# Side chains at a nanobody interface with a D-Ala-D-Ala carboxypeptidase family metallohydrolase

Target metallohydrolase: MLNAYSRRKDGNALLSRSFRVREFACRDGSDPLFVDSALVQLLQDIRDHFGAPVVITSGYRTAAHNKAVGGAPYSQHCYGRAADIRVAGVPVEQLAAYAETLLPGTGGIGRYPVKAGRAAGWVHVDVRPVKSRWTG

Starting nanobody: QVQLQESGGGLVQAGGSLRLSCAASGSTSNIDVIGWYRQAPGKEREQVAGIRSSGKTKYADSVKGRFTISRDNDTVYLQMNSLKPEDTAVYYCAAFVRRSSRGSKPGVYWGQGTQVTVSS

Folding the sequences together gives this model.
């Protein structure tokens, strides 16, 4: 279920055992943000499995910020349904393969491994109703 | 720390059935989920089914209603019915081990794979 929050007013509120509203806010500093509770539950399940913090490097994006960072048109980040994540000490493929156990028939999972021009990898996860898998 | 042995693959005609087995051995007490994945030539590997330590199961839409995952102790089975040529792939099991309360690192362990070929 998609919910609206204020970074300023709601930032410290818990969305789950391990995630606060502010962790999903747009990196452009915008106050309003949107986050789907299914995304929060997905990330909490990942957190519980690995027993280590799930770092959200990008959550909700305004349309302007999405364009500025080269995001796709209609990016799930713009709908509050996506997060780019890392877990310290967990390789991209292990993280992505585990996320797939939570979303075997739905959702977007993008693998962004370390390569030339990318010093640290991440995994994109989202809760779209149609299955999508890619490597960036 | 965890070893997985797959078996049960083979050649079968469309509409037929196969039963895959994944026997887990070693340090199995912290396995969170065992999943079956498949990879066809030229395609990315995809998960087709998973079973958690709680017994909860999940399936890819492409196999739902035709495949059944089940567990008996440390052996996980994939019953594959109504097989189609597009089910042709190497099938892998993977065990995902959670971080223990004693601080052991989470891990993933893969089997060597078993070929399933469905002829039309």

The site on the target centered on two helical stretches, D48 to F50 and Q94 to L102, with nearby loop residues such as G51 and P104. All three nanobody CDRs and a few framework residues reached it. Numbering runs sequentially along each chain, without an antibody scheme, and every swap was on the binder. The structures were predicted and the binding changes came from a computational model scoring them, so nothing here was measured.

## CDR1 and CDR3 along the helices

Trial 1 combined V33→I and V97→L. The binder's V33 lay against target Y98 and T101, while its V97 only grazed target H49. The pair was predicted to destabilize the complex severely, and no reliable pose emerged. Each swap added a carbon, so crowding was a possible cause, though neither could be blamed individually.

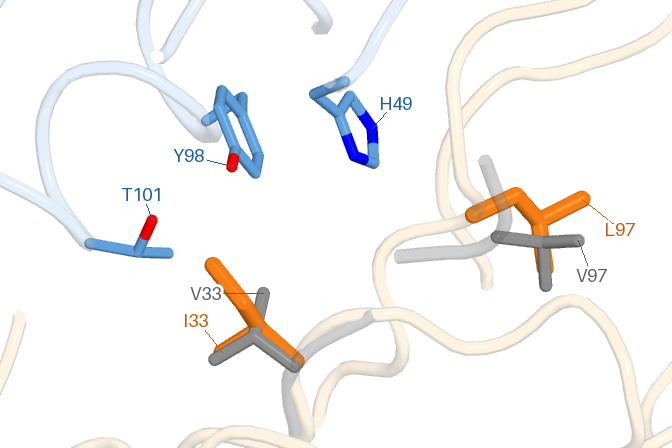
V33→I and V97→L overlaid on the earlier pose near target H49, Y98 and T101, with old side chains gray, new ones orange and target residues blue. In every panel, a dashed line is a polar contact in that particular model; a bond that most other predictions lack is treated as absent in the text.

Trial 2, also made from the starting design, changed CDR3 with S101→G and V108→P. The binder's S101 had no lasting contact, and V108 rested on target Q94. This variant was predicted to bind more tightly and became the best design so far, carrying both swaps forward.

Neither new residue held a steady contact. Binder R99 gained packing against target F50, while V33 lost its contact with target Y98. The framework also gave up a hydrogen bond from Y37 to the target's A97 backbone and a salt bridge from E46 to target K131. Those changes did not readily explain the gain. Glycine frees a backbone and proline restricts it, so together they may have let the loop settle better.

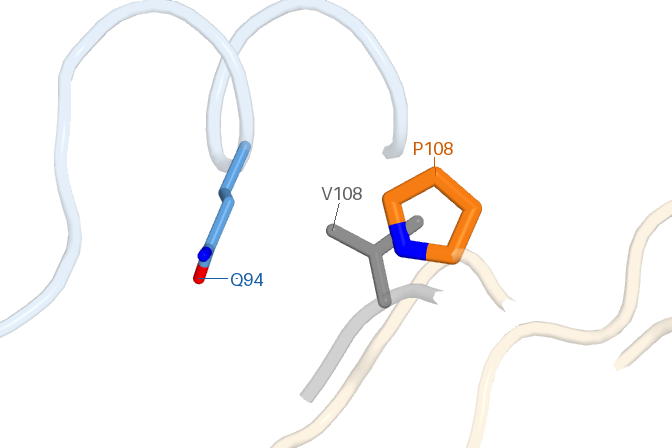
V108→P beside target Q94.

Trial 3 was D32→Q in CDR1, where the aspartate hydrogen-bonded to target H49 and Y98 and nestled against both rings. The result was far inferior by the score, and the model could not place the binder with confidence. Glutamine can still hydrogen-bond, but it is longer and neutral, which suggested that reach or charge mattered here.

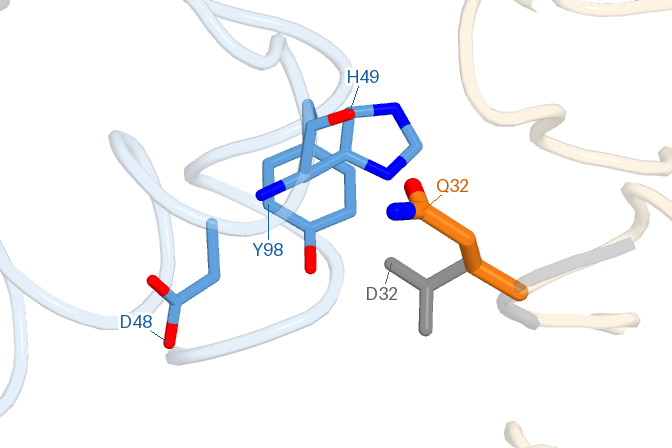
D32→Q overlaid on the earlier pose, with target D48, H49 and Y98.

In trial 4, P106→Y replaced a CDR3 proline that sat against target F50. Predicted binding diminished sharply, leaving no dependable pose. Tyrosine can pair well with phenylalanine, but here it may have been too bulky, or the loop may have needed proline's rigidity.

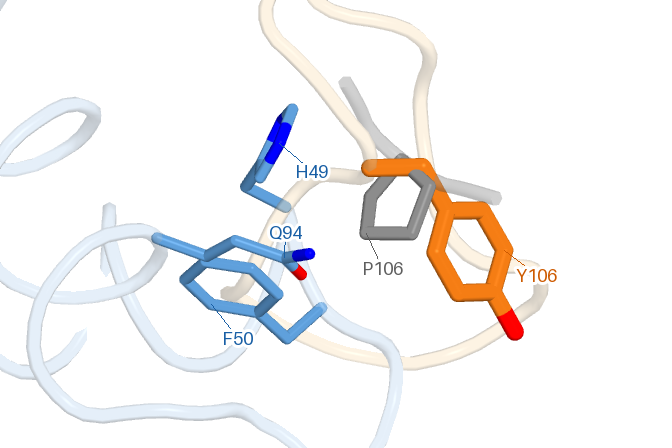
P106→Y overlaid on the earlier pose, near target H49, F50 and Q94.

Trial 5 made the swap F96→Y. The binder's phenylalanine covered target A97, Y98 and T101. Compared with the best design so far, the variant was predicted to bind much more weakly, and its placement was uncertain. The only addition was a hydroxyl, which plausibly found neither room nor a hydrogen-bond partner against the helix.

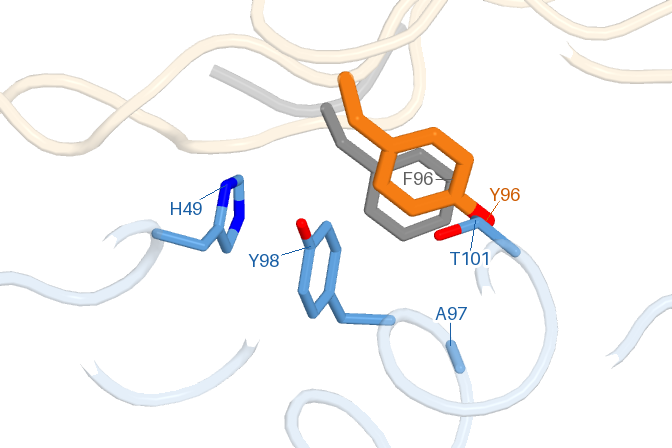
F96→Y with target H49, A97, Y98 and T101.

Trial 6 tested D32→L, again at the aspartate bonded to target H49 and Y98. A large destabilization of the complex was predicted, with no convincing pose. Leucine branches at the same carbon as aspartate but cannot form side-chain hydrogen bonds, so similar shape was apparently not enough.

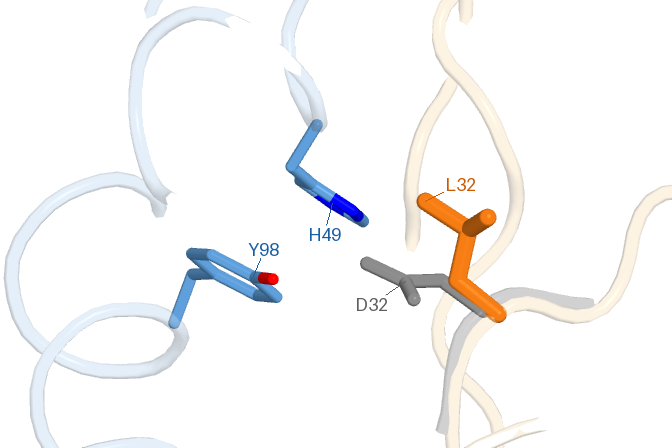
D32→L overlaid on the earlier pose, beside target H49 and Y98.

## CDR2 and the target's T101 to P104 stretch

Trial 7 paired Y59→R in CDR2 with G107→E in CDR3. Binder Y59 just brushed target P104, and G107 scarcely reached target Q94. By the score the pair was markedly inferior, and it yielded no trustworthy pose. Such faint contacts explained little. The new charges or the loss of a flexible glycine could have disturbed the loops.

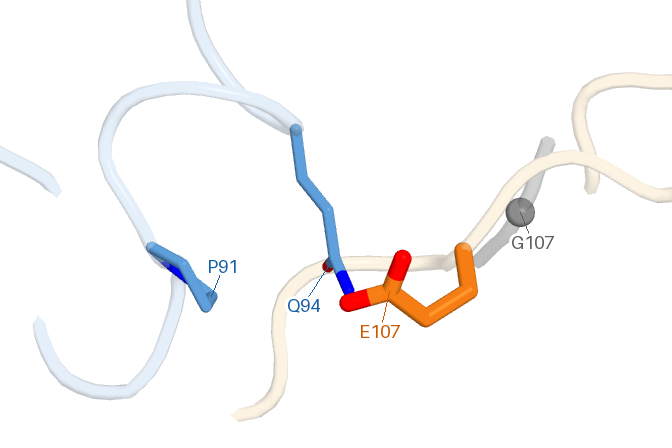
G107→E overlaid on the earlier pose, near target P91 and Q94.

Trial 8 was K58→A. This CDR2 lysine donated a hydrogen bond to the backbone of target L102 and leaned on target P104. The swap was predicted to boost binding, and it joined G101 and P108 in the best design so far.

A58 kept the P104 contact without the hydrogen bond. Lysine is costly to immobilize and strip of water, and one bond may not have repaid that cost. A methyl group appeared sufficient against the proline ring.

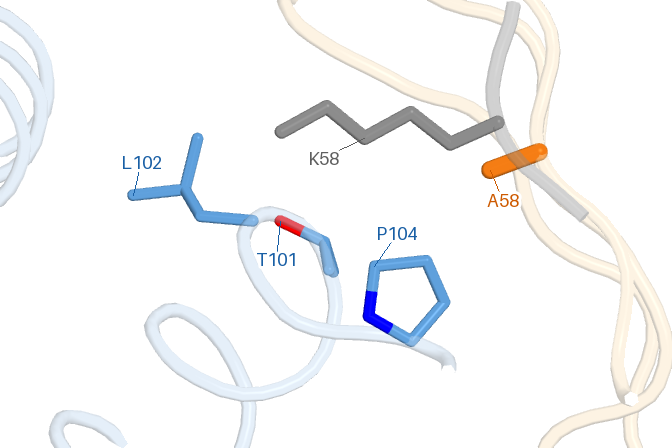
K58→A with target T101, L102 and P104.

Trial 9 applied R52→A to that new design. The binder's arginine hydrogen-bonded to target Y98 and to both the side chain and backbone of target T101. The alanine variant was predicted to bind far more weakly.

Binder A52 made no persistent contact, and D32 stopped packing against target Y98. Unlike the lysine at 58, this arginine made several bonds through one head group, and it probably helped seat CDR1 as well.

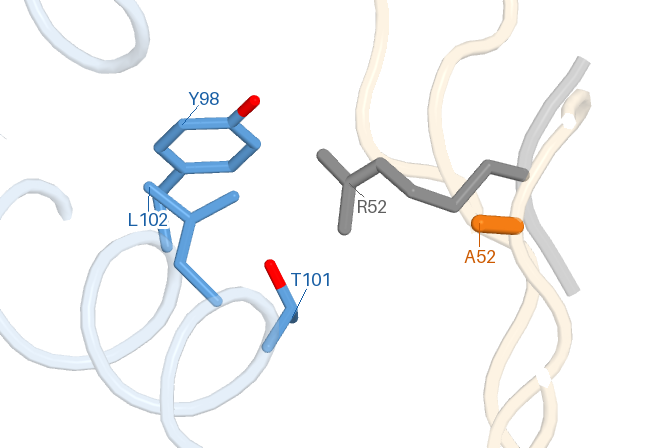
R52→A with target Y98, T101 and L102.

## The surface around target Y98 and F50

Trial 10 brought together D32→R and F96→W. Binder D32 bridged target H49 and Y98, and F96 lay across target A97, Y98 and T101. The combination was predicted to destabilize the complex greatly, and no credible pose was found. Both side chains grew beside the same target tyrosine and one reversed its charge, so either swap could have been responsible.

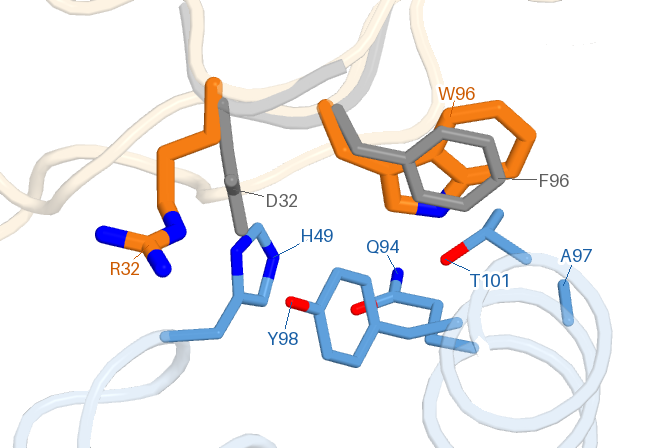
F96→W and D32→R overlaid on the earlier pose, with target H49, Q94, A97, Y98 and T101.

Trial 11 made a single swap, F96→L, at the ring covering target A97, Y98 and T101. It was much inferior by the score, with the binding pose unresolved. Leucine is hydrophobic but smaller and not flat. Together with the tyrosine result, this suggested that the patch favored a nonpolar ring of phenylalanine's size.

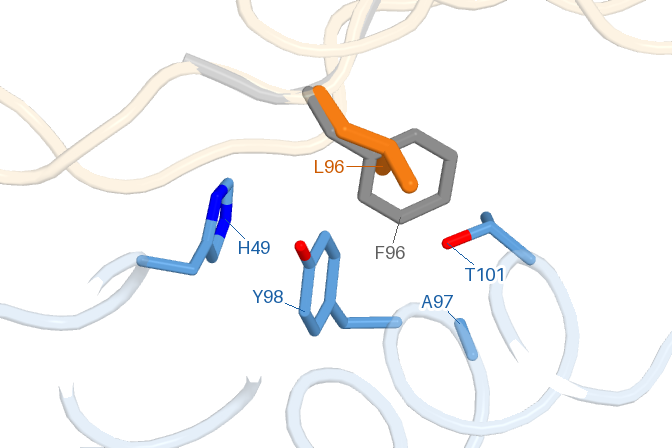
F96→L overlaid on the earlier pose, with target H49, A97, Y98 and T101.

Trial 12 combined R52→T and R99→L. Binder R52 supplied hydrogen bonds to target Y98 and T101, while R99 formed a backbone-to-backbone bond with target H49 and lay against target F50. The swaps were predicted to diminish binding steeply, and the model settled on no firm pose. Threonine was probably too short to replace the arginine's bonds, as alanine had been. That alone might have explained the loss, leaving the effect of L99 unknown.

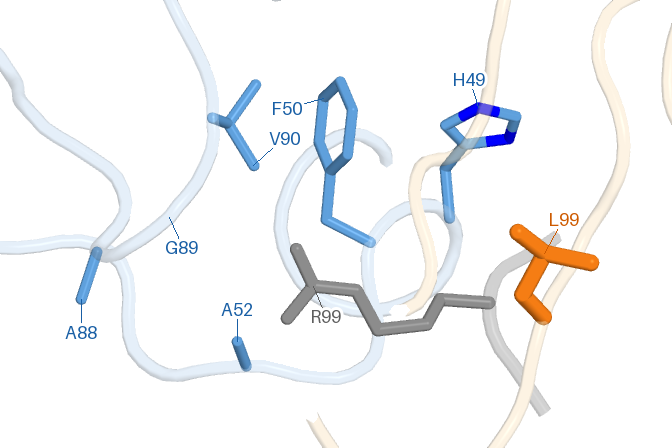
R99→L overlaid on the earlier pose, near target H49, F50, A52, A88, G89 and V90.

## The margins near target Q94 and H49

Trial 13 changed adjacent CDR3 residues with G107→L and P108→S. Both had only a glancing contact with target Q94. Much weaker binding was predicted, without a well-defined pose. Lost contacts were an unlikely cause, and altered loop shape seemed more plausible. This trial and trial 7 both replaced G107, though never alone.

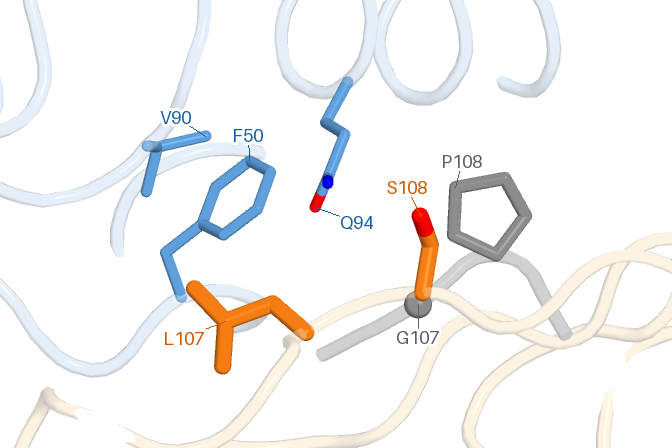
G107→L and P108→S near target F50, V90 and Q94.

Trial 14 tried D32→T at the aspartate linking target H49 and Y98. It came out far inferior to the best design so far by the score.

T32 still touched and hydrogen-bonded to target H49, but it lost target Y98. Binder R52 also lost both bonds to target T101 and instead formed a salt bridge with target D45. Taken with the other swaps at 32, this suggested that a short carboxylate was what engaged both target rings and kept the neighboring contacts aligned.

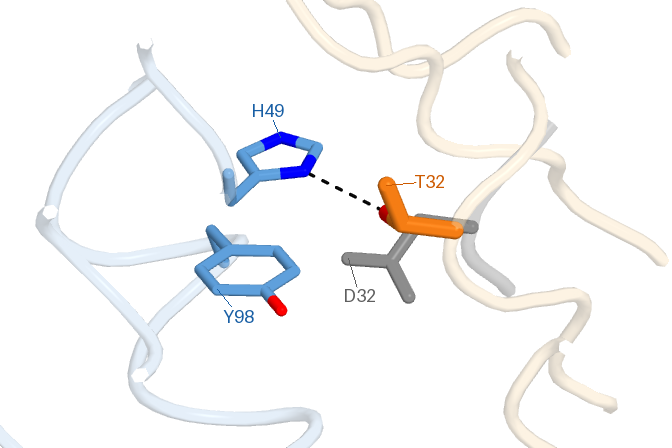
D32→T beside target H49 and Y98.

Trial 15 was R98→K, at a binder arginine that only skimmed target D48 and H49. Predicted binding was essentially unchanged, so the arginine stayed. K98 did pack against target H49, but this peripheral position seemed to accept either long, positive side chain.

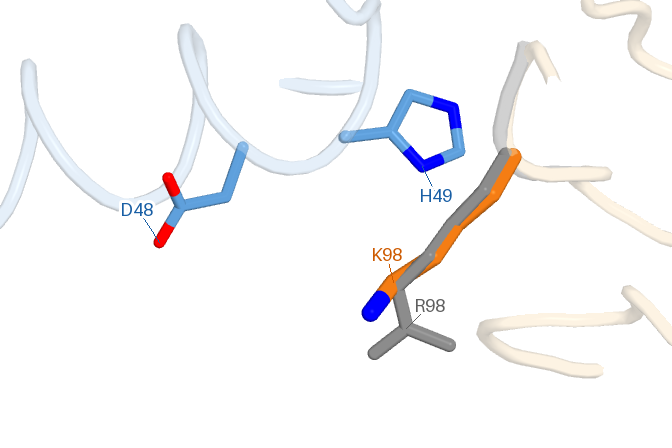
R98→K beside target D48 and H49.

## What this target wants from a binder

The best design overall came from trial 8 and carried K58→A, S101→G and V108→P. It had a confidently modelled interface and was predicted to bind far more tightly than the starting nanobody.

Final nanobody: QVQLQESGGGLVQAGGSLRLSCAASGSTSNIDVIGWYRQAPGKEREQVAGIRSSGKTAYADSVKGRFTISRDNDTVYLQMNSLKPEDTAVYYCAAFVRRSGRGSKPGPYWGQGTQVTVSS

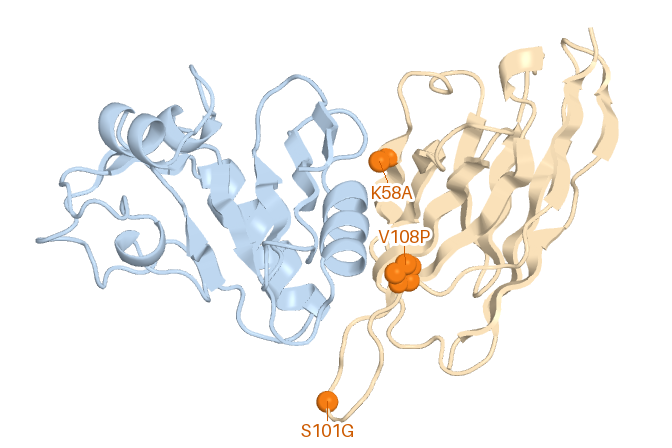
The whole final complex, with the target pale blue, the binder pale orange and side chains that differ from the start as orange spheres.

The predictions favored a core of three binder residues around target Y98: a short acid, D32, bonding to H49 and Y98; a long hydrogen-bond donor, R52, reaching Y98 and T101; and a nonpolar aromatic ring, F96, covering A97, Y98 and T101. They also favored compact P106 against target F50 and small A58 against target P104. Binder V33 on target T101 and R99 on target H49 and F50 completed the interface, though neither was tested alone. In CDR3, G101 and P108 were favored as a pair, and position 98 tolerated arginine or lysine.

The predictions argued against losing the carboxylate at 32, shortening R52, changing the ring at 96 or putting a bulky aromatic at 106. Replacing G107 looked risky too, although that evidence came only from paired swaps.